The target was a DUF192 domain-containing protein from Candidatus Colwellbacteria.

Target sequence: MKEIELYLKNRRLTVELADTLPRKAKGLMFRKKLESGKGMLFVFKKNQSIPIWMFGMRIPIDIIWINSAKEVVHIERDVEPCTSMHCPIMKSQTPSQYVLEVNAGLSNELGLTINELVSFNLI

Starting binder: SPMMFIPEIIQENGDDPELMRKLEELFKKYMGEPGEHIFPEDDDDAESPEFLAFLREFLEIVIDFLRENGLPIPEEIEEFMQ

A model of the two together, with the target as the first chain:
Amino acid sequence: MKEIELYLKNRRLTVELADTLPRKAKGLMFRKKLESGKGMLFVFKKNQSIPIWMFGMRIPIDIIWINSAKEVVHIERDVEPCTSMHCPIMKSQTPSQYVLEVNAGLSNELGLTINELVSFNLI
Amino acid sequence: SPMMFIPEIIQENGDDPELMRKLEELFKKYMGEPGEHIFPEDDDDAESPEFLAFLREFLEIVIDFLRENGLPIPEEIEEFMQ
Repeated sequence: MKEIELYLKNRRLTVELADTLPRKAKGLMFRKKLESGKGMLFVFKKNQSIPIWMFGMRIPIDIIWINSAKEVVHIERDVEPCTSMHCPIMKSQTPSQYVLEVNAGLSNELGLTINELVSFNLI
Repeated sequence: SPMMFIPEIIQENGDDPELMRKLEELFKKYMGEPGEHIFPEDDDDAESPEFLAFLREFLEIVIDFLRENGLPIPEEIEEFMQ
């Protein structure tokens, strides 16, 4: 429900904040679509290992791990939904404090790479 | 979605038949076949009674497994389950 503006390179996004356990657990599960320019930013209290899976997802996405300095540290592109209990787990080898989920293909469209700064303010 | 350390727990213990049976029964109860959910298709609310019930049942199964195996329970999960 809470949304903020986030800039990924020169693209402005309006992202939902997932900053509680239920919001992080649900994420984008069961959604049939993610509108253009929308996404979800998962917010953790500290830099840590953040494993992600696609269980319960209905759309493909790009997953972007972001450290406490707001730098991109890992990108998984065009990740497909998973319908079994044996979903692949993705994580960054580098600690992160945020994870950004957007429509599949956006990171490629923007030419997003590791070490890029992501601009947003948590209020 | 990030379920804290739960995907890793499932991955590392996926050959425990009792854990996997309990999780499969839970997921079948709430997710069923394609097009058969108890969650409204357009309900994005993670704090809905239906989703919270699912989440608590899911976390109970995981916590019981962790305790039976002498494994630590993540702090955020303990705080939520209070």

All structures and outcomes described here were predictions, with no measured affinities behind them.

The first design changed binder proline 7 to tyrosine and phenylalanine 51 to aspartate. Pro7 had rested against target Trp53 and Ile89, and Phe51 against Pro22, Ala25 and Lys26. Predicted affinity fell sharply, and the starting binder was kept. No reliable complex could be modelled; crowding at position 7 or a charge on a largely nonpolar patch may have been responsible.

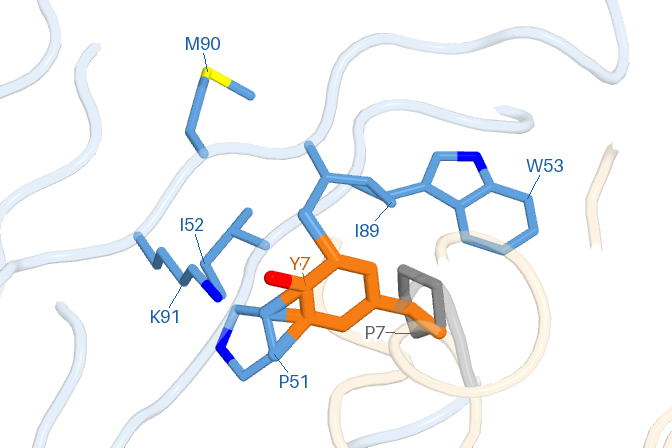
Proline 7 to tyrosine near target Trp53 and Ile89, with the old side chain gray, the new one orange and target residues blue. Here and below, any dashes link polar atoms that lie close in one sampled model; a bond that most other predictions lack is treated as absent in the text.

Leucine 52 to isoleucine was paired with glutamate 76 to arginine. Leu52 had touched target Pro22, while Glu76 had touched Leu21 and formed a salt bridge with Lys24. The design ranked lower. Ile52 kept its contact, but Arg76 only grazed Leu21, suggesting a cost from the broken charge pair.

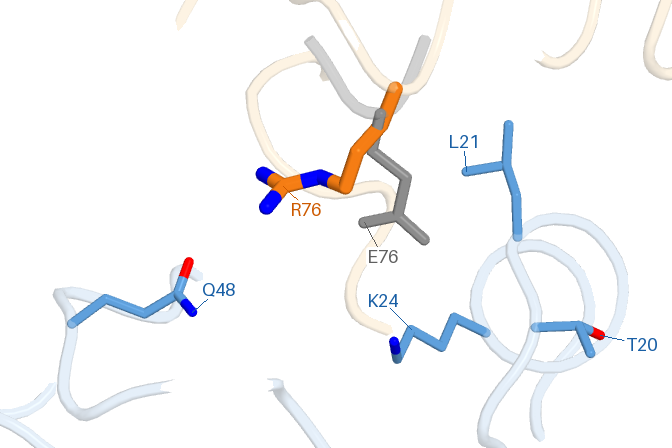
Glutamate 76 to arginine near target Leu21 and Lys24.

Isoleucine 38 to phenylalanine altered a loop residue with no lasting target contact. Predicted affinity was essentially unchanged. Phe38 likewise found no partner, although binder Glu8 now reached target Ile89.

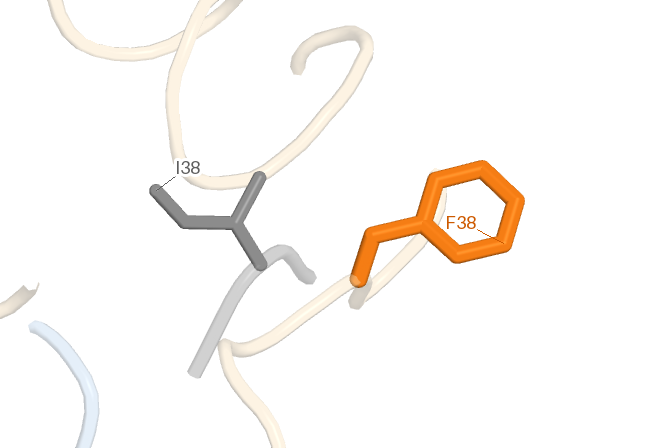
Isoleucine 38 to phenylalanine, with the old binder overlaid on the new pose and no target residue nearby.

Next came methionine 3 to tyrosine and phenylalanine 80 to methionine. Met3 had contacted target Ala25, and Phe80 had covered Leu21 and Pro22. The pair was computed to be unfavorable. Tyr3 shifted to target Leu21 and Lys24, while Met80 kept the same partners, perhaps covering them less well than a ring.

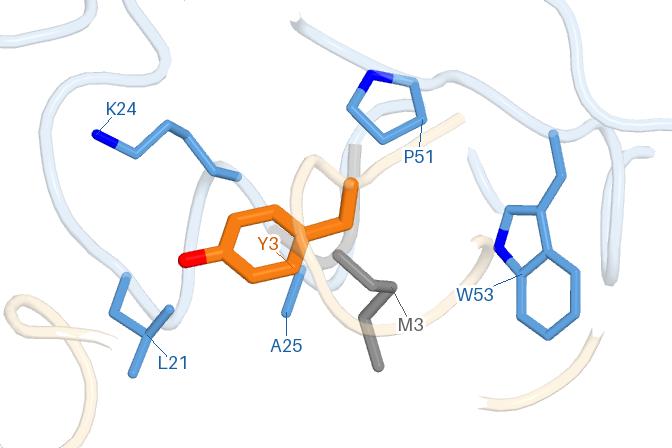
Methionine 3 to tyrosine near target Leu21, Lys24 and Ala25.

Glutamate 8 to asparagine accompanied phenylalanine 51 to leucine. Glu8 had touched target Pro51 and paired with Lys91; Phe51 had spanned Pro22, Ala25 and Lys26. A predicted loss followed. Asn8 traded the salt bridge for a hydrogen bond, Leu51 reached only Lys26, and binder Ala46 lost target Pro22 and Lys26. Weaker charge attraction and thinner packing could both have contributed.

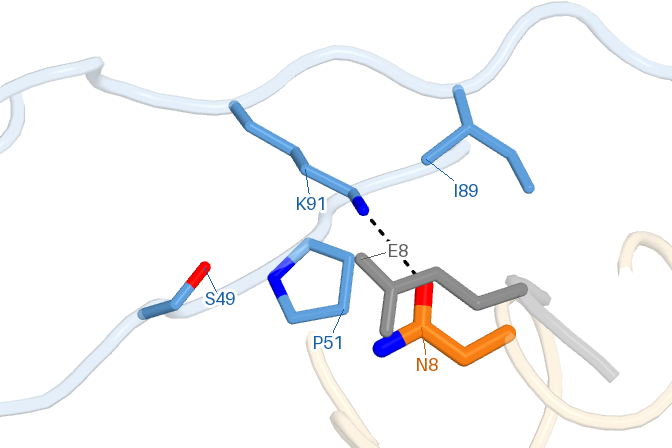
Glutamate 8 to asparagine near target Pro51 and Lys91.

Phenylalanine 39 to methionine replaced a loop ring lying against target Phe30. The ranking held level. Met39 preserved that contact, so a ring seemed dispensable here, and binder Met4 picked up target Ile50.

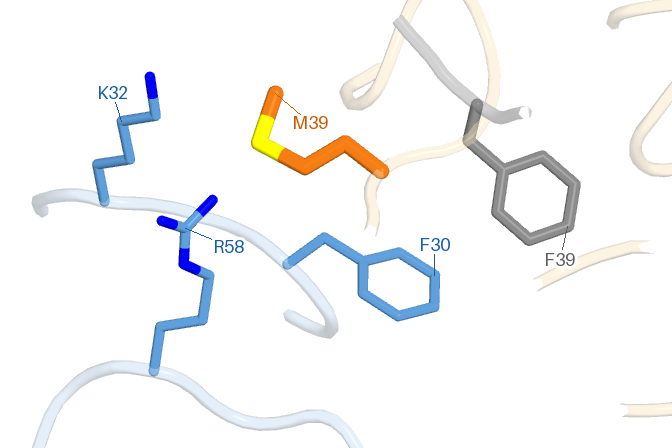
Phenylalanine 39 to methionine near target Phe30.

Aspartate 44 to methionine was combined with phenylalanine 80 to tyrosine. Asp44, in a loop, had formed a salt bridge with target Arg31, and Phe80, in the fourth helix, had covered Leu21 and Pro22. Predicted affinity rose, making this the best design so far, and both substitutions were carried forward. Tyr80 kept the same partners. Met44 gave up Arg31 and made a backbone hydrogen bond to target Lys26 as binder Asp43 lost its own. Binder Ser1, Phe5 and Ile10 also gained contacts with target Lys26, Pro51 and Met85, respectively. The binder may have settled differently, but neither substitution could be credited alone.

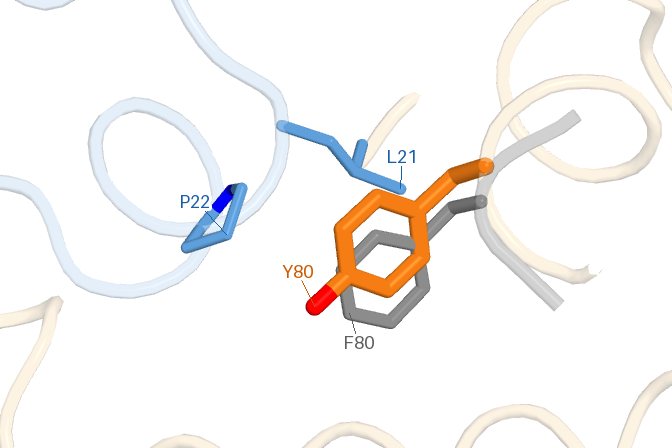
Phenylalanine 80 to tyrosine near target Leu21 and Pro22.

Phenylalanine 51 to tryptophan enlarged the third-helix ring facing target Pro22, Ala25 and Lys26. This brought a predicted gain, and Trp51 was retained. It donated a hydrogen bond to the Pro22 backbone, kept Ala25 and Lys26, and reached target Met29. The indole's NH and broader surface probably outweighed the contacts lost by binder Pro2 and Ile10.

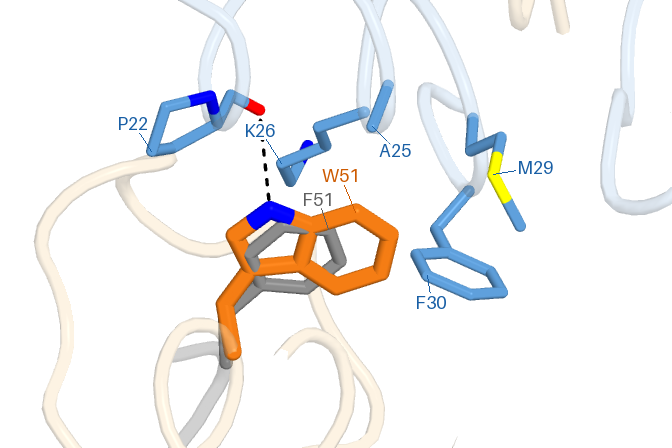
Phenylalanine 51 to tryptophan near target Pro22, Ala25, Lys26 and Met29.

Methionine 3 to tyrosine returned alongside glutamate 8 to proline. Met3 had touched target Ala25, and Glu8 had engaged Pro51 and Lys91. The design ranked about level with the best design so far. Tyr3 made a backbone hydrogen bond with target Lys24 and nestled among Phe42, Phe44, Ile50 and Pro51, while Pro8 touched Pro51 and Ile89. However, the Lys91 salt bridge vanished and binder Pro2 left target Phe42 and Ile52, so gains and losses may have cancelled.

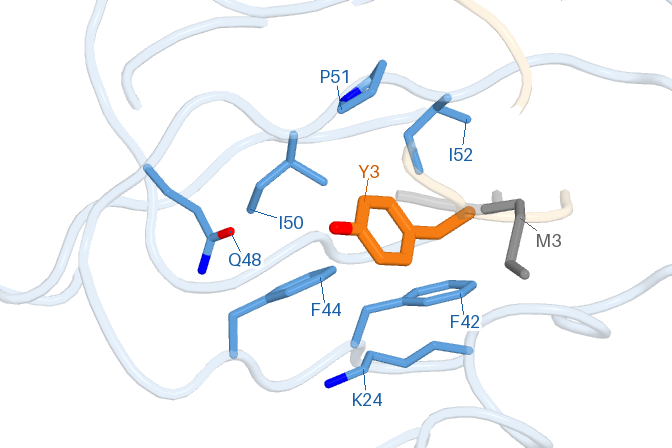
Methionine 3 to tyrosine near target Lys24, Phe42 and Phe44.

Serine 1 to phenylalanine was tried with alanine 46 to tyrosine. Ser1 had shared a backbone hydrogen bond with target Trp53, and Ala46 had touched Arg23 and Lys26. Predicted affinity fell. Both rings added target contacts, including Ala25 and Met29 for Phe1 and hydrogen bonds to Gly27 and Arg31 for Tyr46. Yet binder Met44 lost target Lys26 and Phe30, and binder Glu47 lost its salt bridge to Arg23, suggesting that added bulk displaced their loop.

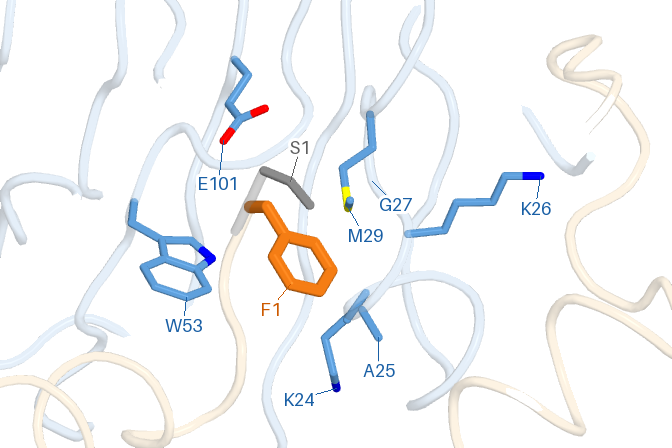
Serine 1 to phenylalanine near target Ala25, Met29 and Trp53.

Another design joined phenylalanine 27 to methionine with tyrosine 80 to histidine. Phe27 had leaned on target Phe55 and Met85, and Tyr80 on Leu21 and Pro22. It ranked worse. Both replacements kept those partners, but binder Met20 and Met44 lost target Met85 and Phe30, respectively. Larger rings may have suited these nonpolar surfaces better.

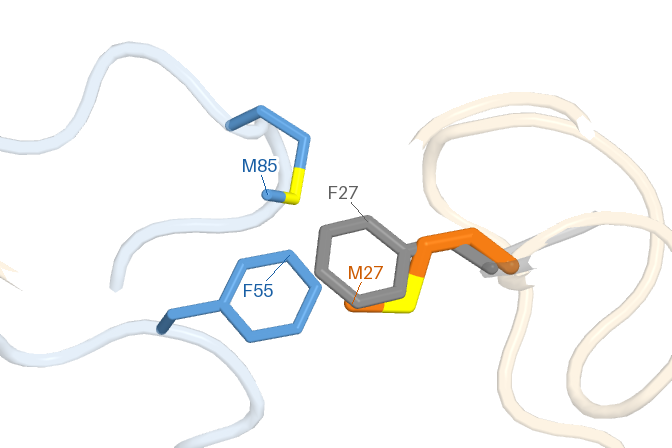
Phenylalanine 27 to methionine near target Phe55 and Met85.

Isoleucine 77 to valine shortened a fourth-helix residue that only brushed target Leu21. Predicted affinity hardly moved. Val77 remained equally peripheral, so the missing methyl group had probably contributed little.

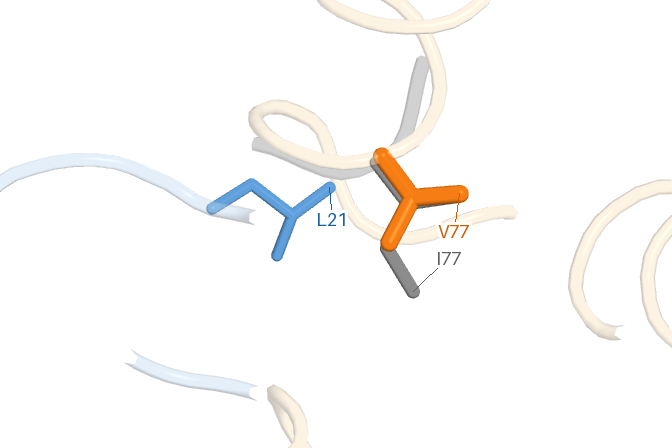
Isoleucine 77 to valine near target Leu21.

Glutamate 24 to serine shortened a second-helix side chain lying against target Met85. The substitution was computed to be neutral. Ser24 made no persistent contact, suggesting that this one was expendable.

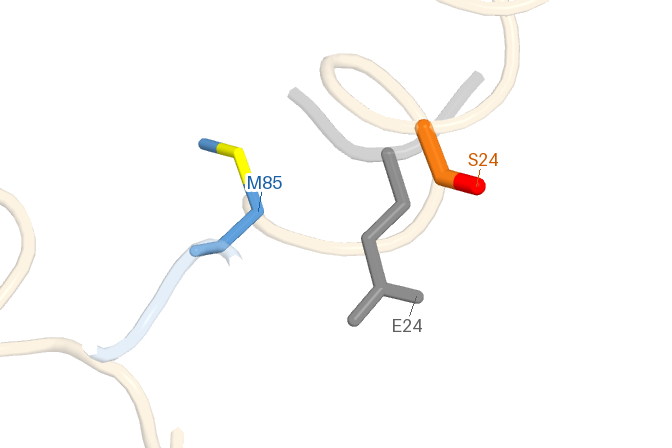
Glutamate 24 to serine near target Met85.

Phenylalanine 5 to leucine came with leucine 55 to alanine. Phe5 had skimmed target Gln48, Ser49 and Pro51, and Leu55 had sat against Pro22 and Ala25. The predicted loss was large. Leu5 settled on Pro51, whereas Ala55 no longer held contact with the target. Lost hydrophobic packing beside binder Trp51 was a plausible cause, although the substitutions were not separated.

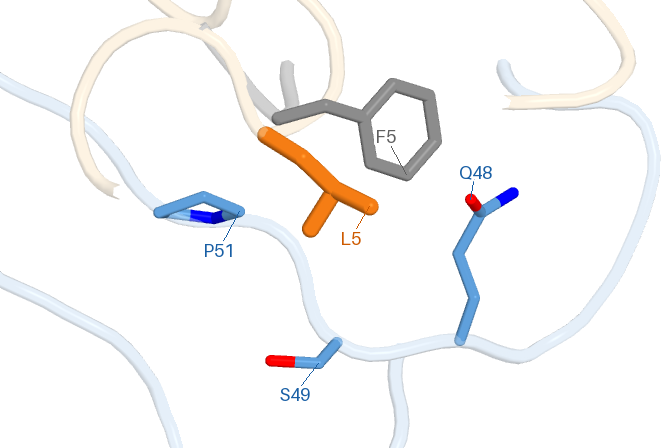
Phenylalanine 5 to leucine near target Gln48, Ser49 and Pro51.

Proline 7 to methionine was coupled with aspartate 43 to alanine. Pro7 had touched target Trp53 and Ile89, and Asp43 by now formed salt bridges with Lys26 and Arg31. The combination was computed to be unfavorable. Met7 kept only Trp53, which binder Ile10 lost, and Ala43 disengaged. Either poorer packing or the missing charge could have explained the result.

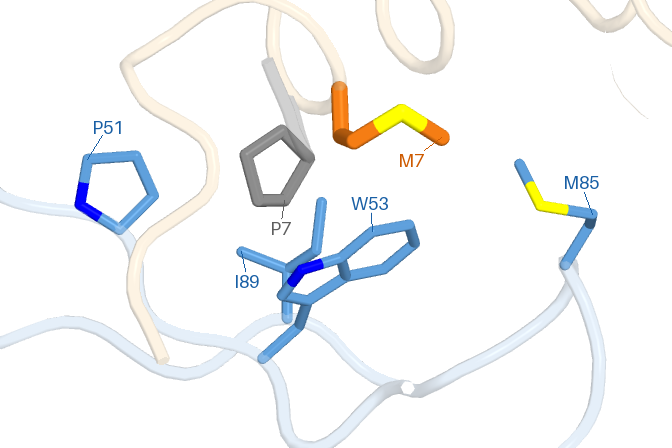
Proline 7 to methionine near target Trp53 and Ile89.

Methionine 20 to glutamine was made together with tryptophan 51 to phenylalanine. Met20 had touched target Met85, and Trp51 had engaged Pro22, Ala25, Lys26 and Met29. The design ranked lower. Gln20 merely grazed target His86, Phe51 lacked the hydrogen bond and the reach to Met29, and binder Met44 lost target Phe30. This agreed with the earlier preference for tryptophan, though Gln20 may have shared the cost.

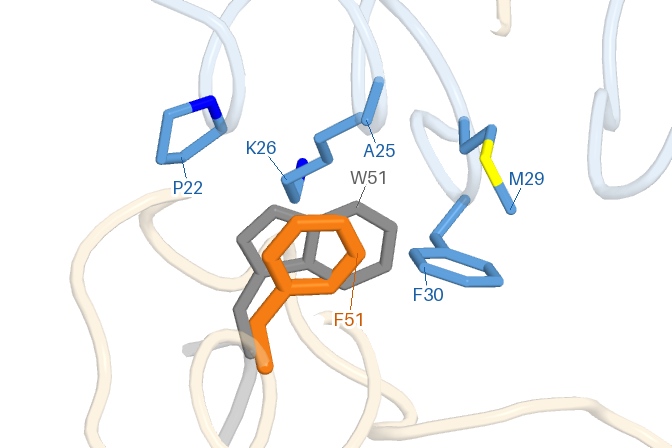
Tryptophan 51 to phenylalanine near target Pro22 and Met29.

Methionine 3 to tyrosine was then made alone, at the residue touching target Ala25. Predicted affinity stayed about the same. Tyr3 moved to target Leu21 and Lys24, as it had when paired with Met80. That pointed to Met80 as the likelier cause of the earlier loss, although the binder had since changed.

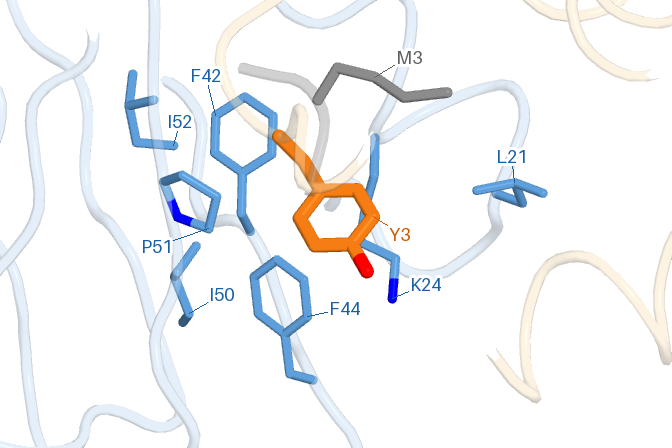
Methionine 3 to tyrosine near target Leu21 and Lys24.

The best design overall ranked higher than the start and had a confidently predicted interface. It carried aspartate 44 to methionine, phenylalanine 51 to tryptophan and phenylalanine 80 to tyrosine.

Final binder: SPMMFIPEIIQENGDDPELMRKLEELFKKYMGEPGEHIFPEDDMDAESPEWLAFLREFLEIVIDFLRENGLPIPEEIEEYMQ

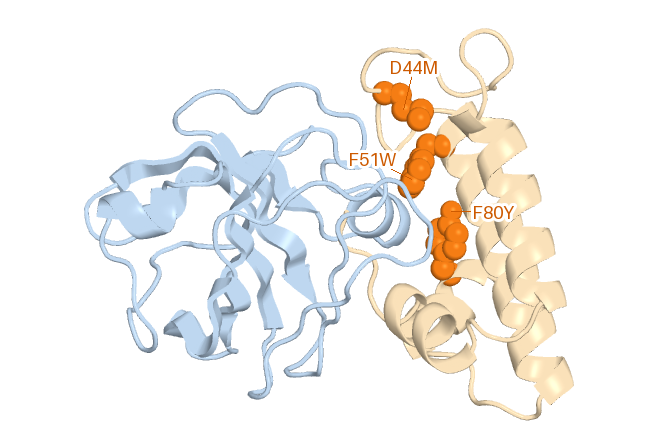
The final complex, with the target pale blue, the binder pale orange and the substituted Met44, Trp51 and Tyr80 side chains as orange spheres.

Taken together, the predictions favored broad hydrophobic coverage of the target helix around Leu21, Pro22 and Ala25. The clearest preference was for tryptophan at binder position 51, which combined packing with a hydrogen bond. Paired substitutions suggested keeping leucine at 55 and a six-membered aromatic ring at 80, with Tyr80 favored in company with Met44. They also supported binder Pro7 against target Trp53 and Ile89, nonpolar binder Met20 and Phe27 around target Met85, and acidic residues at binder positions 8, 43 and 76 facing the target's lysines and Arg31.

Binder positions 3, 24, 38, 39 and 77 tolerated the substitutions tried, without predicted benefit. The predictions disfavored designs that shrank positions 51 or 55, placed a charge at 51, reversed the charge at 76, or put bulky rings at both 1 and 46, where new contacts came at the expense of existing ones.